Designing a minibinder against ribose-5-phosphate isomerase

The target is ribose-5-phosphate isomerase from the Parcubacteria group: MMIFIGSDHRGFELKRFIKNYLVSNVRAPAIDHGPAEYESHDDYVDFAQKVVEGVLEDPWQNRGILICGSGHGMEMTANKYKGIRAVLGFNIAVAQQSREHEDANVLVLPSDWLKPDEAATIVHAWLSTEYGAAERNQRRLDKLSKIEEKNFK

The starting design is a 94-residue helical minibinder: MERLRNEAYNAQKNAAIAAREALRLLRRAGGRARRLRRRFRKARRKARAASDKYFRLAASEDEEVVRELIRTLRRLYREFARIQRELERILRRQ

The two are predicted to dock like this:
Amino acid sequence: MMIFIGSDHRGFELKRFIKNYLVSNVRAPAIDHGPAEYESHDDYVDFAQKVVEGVLEDPWQNRGILICGSGHGMEMTANKYKGIRAVLGFNIAVAQQSREHEDANVLVLPSDWLKPDEAATIVHAWLSTEYGAAERNQRRLDKLSKIEEKNFK
Amino acid sequence: MERLRNEAYNAQKNAAIAAREALRLLRRAGGRARRLRRRFRKARRKARAASDKYFRLAASEDEEVVRELIRTLRRLYREFARIQRELERILRRQ
């Protein structure tokens, strides 16, 4: 498992906090696709794309973490990519379910709504939750994959 | 324990990199590698389960649990390397 992380200017400080948490508490450094510095005019699409491209090298094994203000833009951008299952992780239960049921490979954190400690706990819970390969879950994901094959060339 | 957990992290990362390379070769081989693709999928499921276990390790985890995880991940790395070599042989026959 390789972990990729990115943010826009609104998620920048939370990204720094999460990176430090991953090193210190999880011992699993994330690859930071930027920004390296706060830039008030940055565009979340550019950073989401870089993280997603890293995840797509092996979407089964790799994980992405995207951080912006509301999370909606990052979530929508990531889900434009075939093989990405991005989810907005506004609490532990939602994040765990996204792994267990949806085999999510990208977690989006809404920095406007999360304290740093809350976000770190969500990330750790998400990274440590296995996909529940129940027939029902796999059947639904197979249908989703068929839609992707039809709509992305 | 710190050193041992760093070794486990590196073992899980190396297995993931080897899986990625095997996947790249499988895509190139296409339909010529059905048996190797099935073998790869079995190993890949085990590698993901082992990586997930790494992220579940408690701070006070028993050292033998971590050592067994490292052995498992290194075995999976070797399996992916073997699949890569077999795929390279198939691709050379063109």

The site combines a largely hydrophobic patch, formed by target Met1, Ile3, Val26, Ala28 and Leu127, with loops bearing Arg27, Asp58, Trp60 and Glu130. Binder helix 1 runs past target Arg27, Met1 and Glu57, while helix 2 places its Phe55 on the patch and its Arg44 and Arg48 against target Trp60.

All structures and binding effects here are computed, not measured. Each mutant is made by editing the best binder so far, called the parent.

1. Isoleucine 17 to leucine is worth a look, because it is predicted to impair binding severely. On helix 1, Ile17 only grazes target Met2, yet the mutant has no reliable bound structure. So light a contact does not explain the loss.

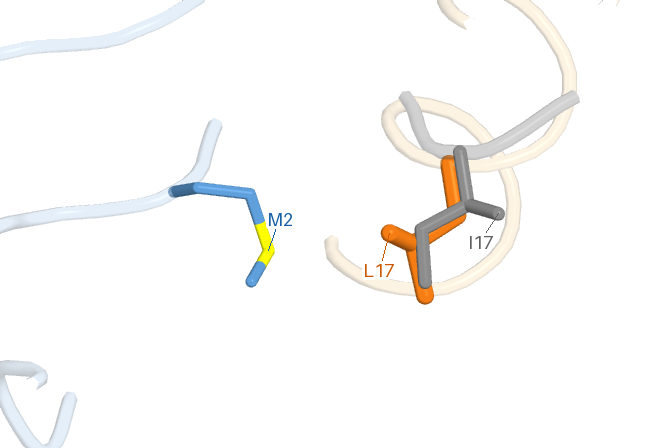
Isoleucine 17 to leucine beside target Met2, with the old side chain gray, the new one orange and target residues blue. In every panel, a dashed line is a polar contact in that particular model; the text follows the consensus of the predictions, so the two can differ.

2. Introducing aspartate 52 to valine greatly decreases predicted affinity. On helix 2, Asp52 lies against target Glu130, so removing its charge might be expected to relieve repulsion. Instead the binder can no longer be placed with confidence, which this contact does not account for.

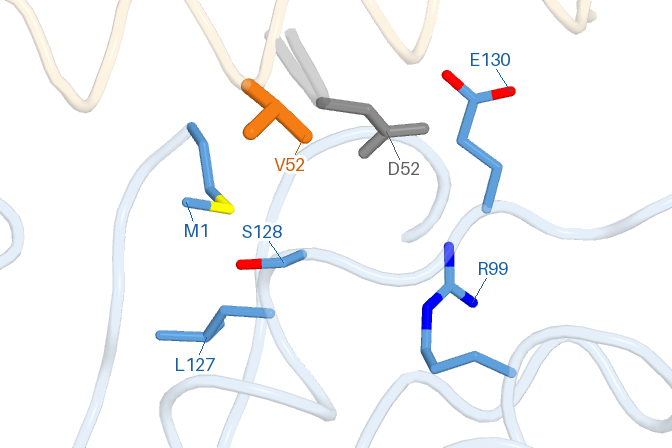
Aspartate 52 to valine near target Leu127, Ser128 and Glu130.

3. If the binder takes on arginine 5 to aspartate, arginine 44 to tyrosine and alanine 47 to valine, its engagement is expected to be badly impaired. Binder Arg5 and Ala47 merely brush target Arg27 and Gln61, respectively, whereas Arg44 forms a salt bridge with target Asp58. Tyrosine cannot supply that charge, a possible cause, but no dependable complex emerges to check it.

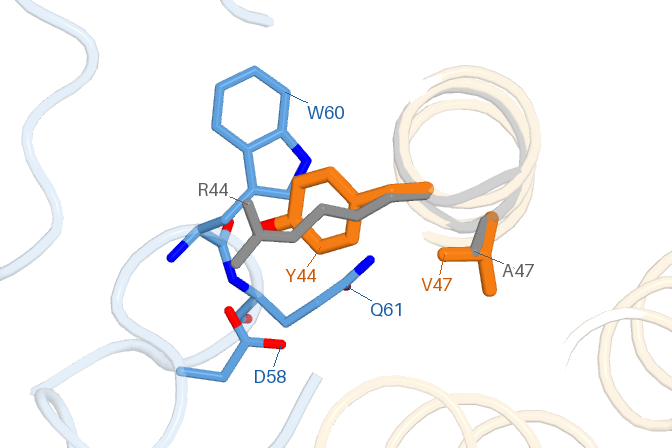
Arginine 44 to tyrosine and alanine 47 to valine, overlaid on the parent's pose near target Asp58, Trp60 and Gln61.

4. For tyrosine 9 to phenylalanine, arginine 20 to isoleucine and phenylalanine 40 to tryptophan, the model expects binding to rise. On helix 1, Phe9 keeps the ring contact with target Ala28 and Pro29 and adds Arg27. Ile20 rests against target Glu57 and Asp58, while binder Arg24 takes over the salt bridge to Glu57 and binder Ile17 settles onto target Met2. Position 40, on helix 2, has no lasting contact before or after. Closer packing of helix 1 may explain the gain, and all three edits enter the new parent.

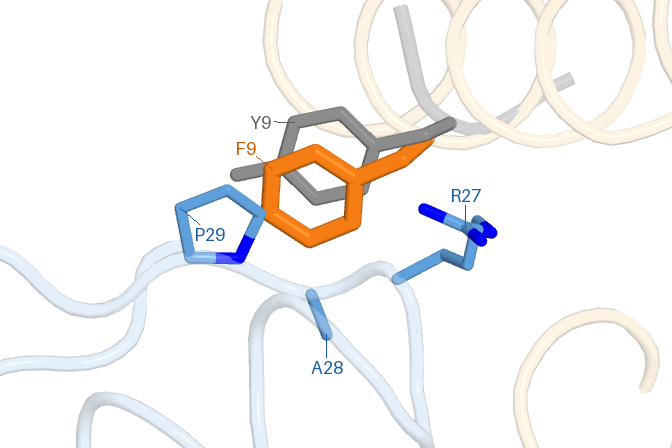
Tyrosine 9 to phenylalanine beside target Arg27, Ala28 and Pro29.

5. Checked in silico, leucine 23 to tyrosine looks like a major downgrade. Leu23, on helix 1, hardly reaches target Glu57, and the mutant's placement is uncertain. The contacts offer no clear reason.

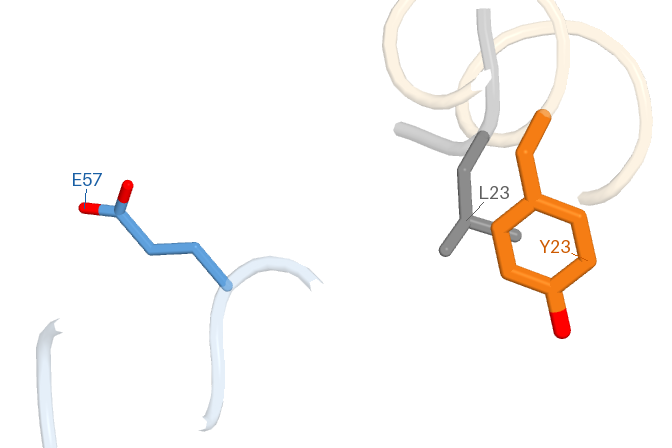
Leucine 23 to tyrosine near target Glu57.

6. Relative to the parent, lysine 13 to tyrosine, leucine 23 to isoleucine and alanine 47 to phenylalanine make the predicted interaction much weaker. The original residues only skim the target: Lys13 at Met1 and Met2, Leu23 at Glu57, and Ala47 at Gln61. The added rings may not fit, though there is no trustworthy structure to show it.

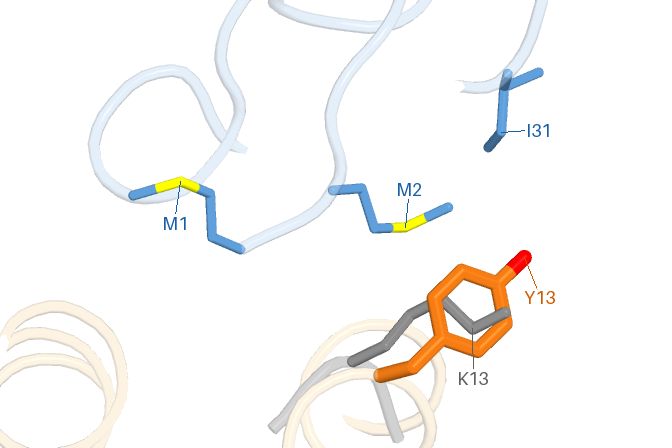
Lysine 13 to tyrosine near target Met1, Met2 and Ile31.

7. The combination of isoleucine 17 to tryptophan, alanine 19 to histidine and arginine 48 to tyrosine deserves a look, because it sharply impairs modelled binding and leaves the pose unresolved. In the parent, Ile17 meets target Met2 and Ala19 grazes target Gln61. Arg48 lies against target Trp60, hydrogen-bonds to its backbone and pairs with target Asp103, despite the target's nearby Arg63 and Arg99. Losing that network is a plausible cause.

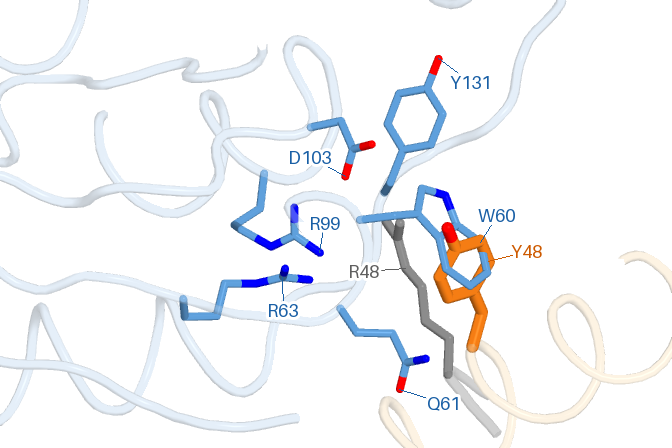
Arginine 48 to tyrosine, overlaid on the parent's pose near target Trp60, Arg63, Arg99 and Asp103.

8. Introducing asparagine 6 to aspartate increases predicted affinity. On helix 1, Asn6 scarcely contacts target Arg27, but the similarly sized, negative Asp6 forms a salt bridge with it. Binder Glu2 loses its own bridge to that arginine, suggesting that position 6 is the better place for the pairing. This mutant becomes the parent.

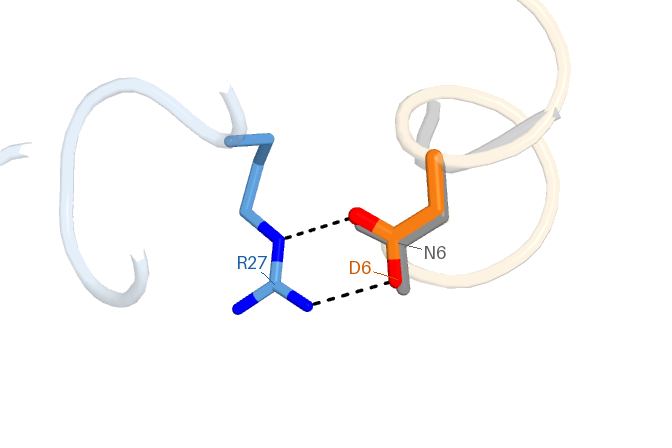
Asparagine 6 to aspartate beside target Arg27.

9. If the binder takes on lysine 13 to tyrosine, leucine 23 to tyrosine and serine 51 to phenylalanine, its engagement is predicted to suffer greatly. Binder Lys13 rests on target Met2, Leu23 has no stable contact, and Ser51 on helix 2 just reaches target Met1. Bulky rings could crowd the target's N-terminus, but the mutant's structure is too uncertain to say.

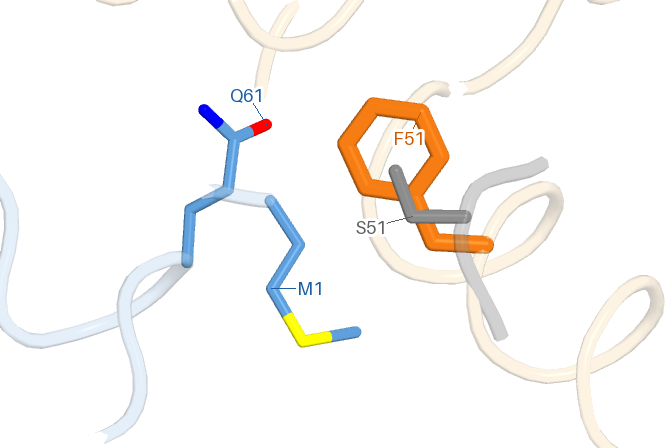
Serine 51 to phenylalanine near target Met1 and Gln61.

10. For leucine 23 to tyrosine, aspartate 52 to valine and alanine 59 to phenylalanine, the model expects binding to rise. Val52 removes the like-charge pairing and nestles against target Ser128, Thr129 and Glu130. In the loop after helix 2, Phe59 reaches target Tyr21, Asn25 and His124, where alanine had no steady partner. Tyr23 makes no lasting contact. Binder Ser51, Phe55 and Ala58 gain contacts, while Ala16, Ile17 and Ile20 lose some. The edits at 23 and 52 each fare badly alone in earlier parents, so Phe59 may be what tips the balance, although it is not isolated. All three carry forward.

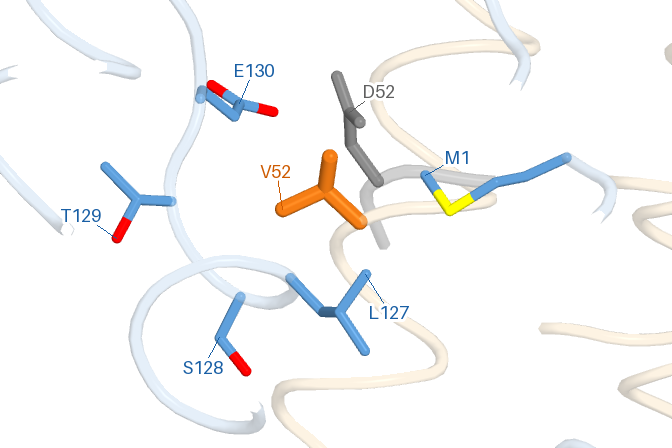
Aspartate 52 to valine beside target Ser128, Thr129 and Glu130.

11. Checked in silico, alanine 16 to serine, alanine 19 to glycine and glutamine 84 to asparagine look like a downgrade. Position 16 trades packing against target Gln61 for a hydrogen bond to the target's Met1 backbone, and binder Gln12 loses its bond there. Binder Glu2 and Phe9 also lose packing. Positions 19 and 84 make no steady contact, though glycine could weaken helix 1.

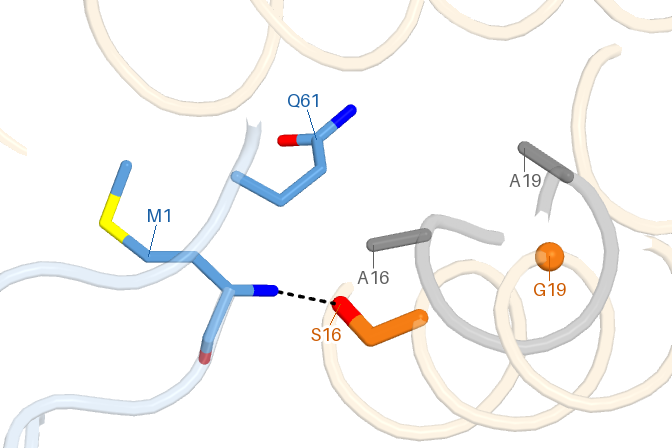
Alanine 16 to serine and alanine 19 to glycine near target Met1 and Gln61.

12. Relative to the parent, alanine 16 to serine, arginine 44 to methionine and phenylalanine 55 to tryptophan make the computed interaction far weaker. Met44 stays on target Trp60 but forfeits the salt bridge to target Asp58. Trp55 covers the hydrophobic patch but loses target Ser128. Ser16 bonds to target Met1 and Gln61, and binder Gln12 again loses its bond. New packing by binder Ile20, Tyr23 and Trp40 apparently cannot compensate.

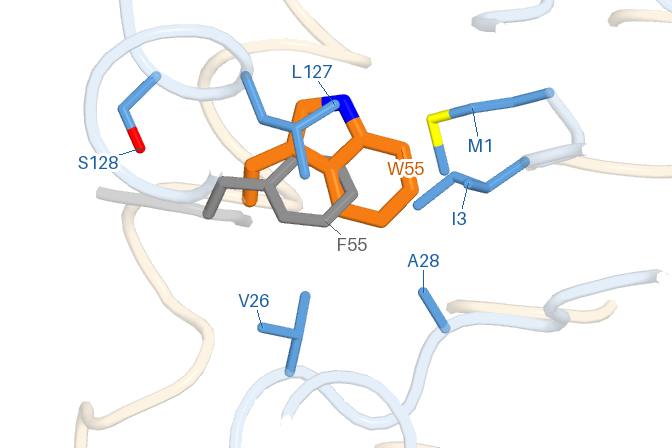
Phenylalanine 55 to tryptophan among target Met1, Ile3, Val26, Ala28, Leu127 and Ser128.

13. The combination of glutamine 12 to leucine, lysine 13 to tyrosine and alanine 19 to glycine merits a look, because it strongly impairs predicted binding. Leucine cannot reproduce the Gln12 hydrogen bond to the target's Met1 backbone and only brushes that residue. Tyr13 still meets target Met2, Gly19 has no steady partner, and binder Ala16 and Ser51 lose contacts with target Gln61. The missing hydrogen bonds probably contribute.

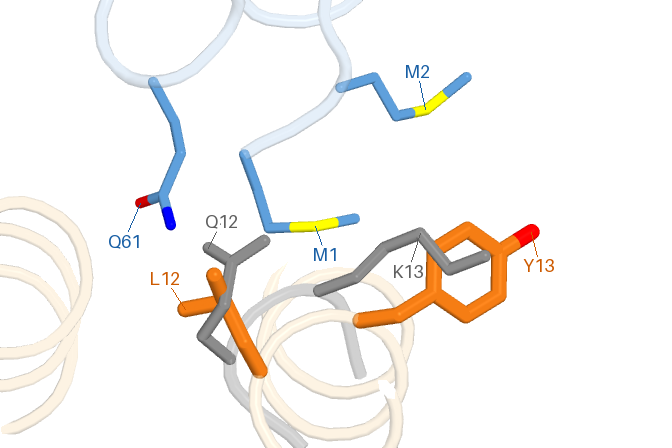
Glutamine 12 to leucine and lysine 13 to tyrosine near target Met1, Met2 and Gln61.

14. Introducing arginine 44 to tyrosine, phenylalanine 55 to isoleucine and phenylalanine 59 to methionine drastically lowers predicted affinity, leaving no convincing complex. The edits remove the charge facing target Asp58, the ring on the hydrophobic patch and the ring against target Tyr21 and His124. Any of these could matter.

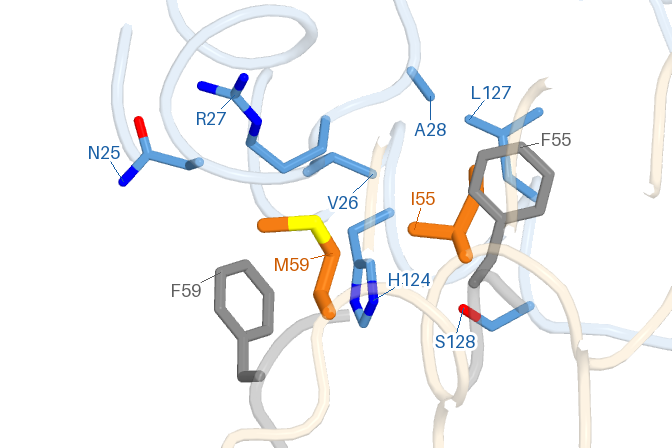
Phenylalanine 55 to isoleucine and phenylalanine 59 to methionine, overlaid on the parent's pose near target Asn25, Val26, His124 and Leu127.

15. If the binder takes on arginine 44 to glutamine, alanine 49 to lysine and phenylalanine 59 to leucine, its engagement is expected to be impaired. Gln44 replaces the salt bridge with hydrogen bonds to target Asp58 and Gln61. Lys49, like the alanine before it, only grazes target Glu130. Leu59 loses target Tyr21 and His124 and hardly reaches Asn25, suggesting that this surface suits a larger, aromatic side chain.

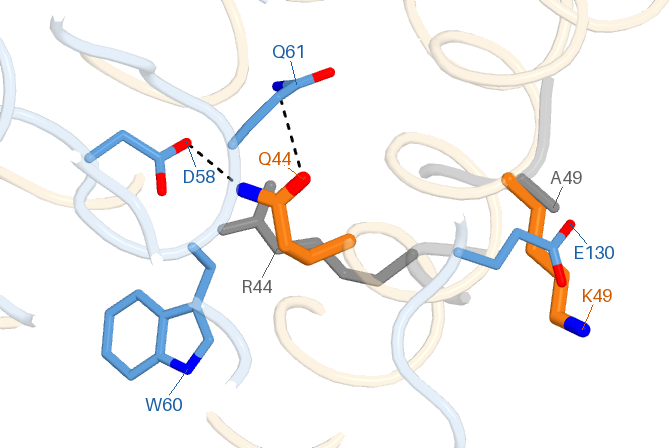
Arginine 44 to glutamine and alanine 49 to lysine near target Asp58, Trp60, Gln61 and Glu130.

16. For aspartate 6 to glycine, alanine 16 to serine and arginine 48 to glutamate, the model expects binding to fall steeply and finds no secure pose. Gly6 cannot pair with target Arg27, Ser16 adds a hydroxyl beside target Gln61, and Glu48 would face target Asp103 with a like charge. The forfeited salt bridges are the likeliest explanation.

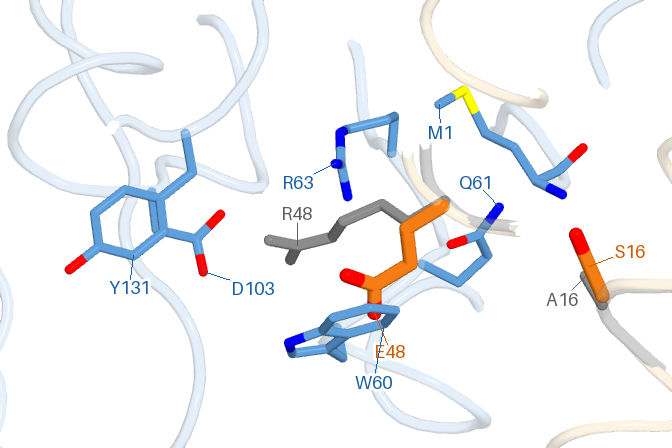
Arginine 48 to glutamate and alanine 16 to serine, overlaid on the parent's pose near target Met1, Trp60, Gln61 and Asp103.

17. Checked in silico, glutamine 84 to asparagine looks like a downgrade. Neither side chain engages the target from its place on helix 3, yet binder Glu2, Phe9 and Gln12 lose packing while Ala16, Tyr23 and Arg44 gain contacts. The effect seems indirect, perhaps because asparagine favors helices less. This edit may also account for some of the loss in mutant 11.

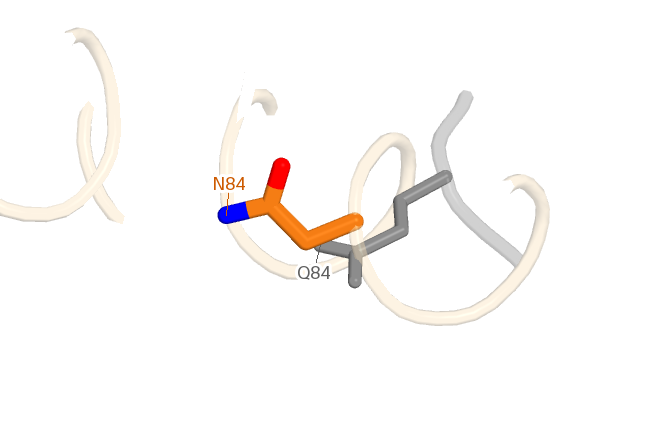
Glutamine 84 to asparagine, with no target residue close enough to draw.

The best design is mutant 10, which is predicted to bind far better than the start. It carries Asp6, Phe9, Ile20, Tyr23, Trp40, Val52 and Phe59: MERLRDEAFNAQKNAAIAAIEAYRLLRRAGGRARRLRRRWRKARRKARAASVKYFRLAFSEDEEVVRELIRTLRRLYREFARIQRELERILRRQ

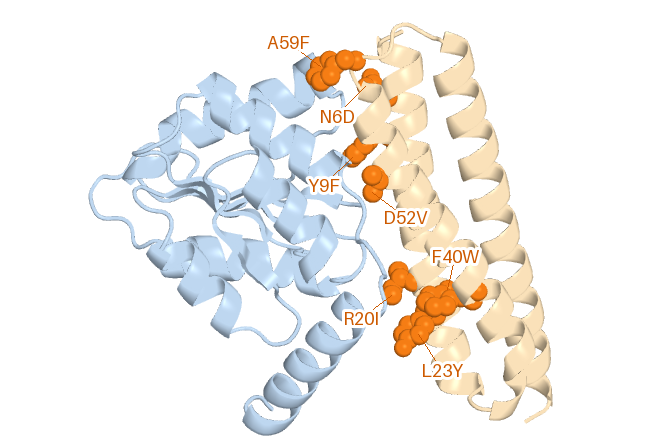
The final complex, with the target pale blue, the binder pale orange and side chains that differ from the start as orange spheres.

Against this target, the predictions favor hydrophobic side chains toward the end of binder helix 2 and just beyond it: Phe55 on the central patch, Phe59 against target Tyr21 and His124, and, in that setting, Val52 beside target Glu130. Around these they favor complementary charges, with binder Asp6, Arg44 and Arg48 facing target Arg27, Asp58 and Asp103, respectively. The favored design also keeps a ring at binder position 9 against target Ala28 and Pro29, and hydrogen bonds from binder Gln12 and Tyr54 to the target's backbone.

The predictions disfavor mutants that replace binder Gln12, Arg44, Arg48, Phe55 or Phe59, add rings at 13, 17, 47 or 51, or put serine at 16 or glycine at 19, although that evidence comes from combined edits. They also counsel care with conservative edits, such as leucine at 17 or asparagine at 84, even where the side chain has little or no contact with the target.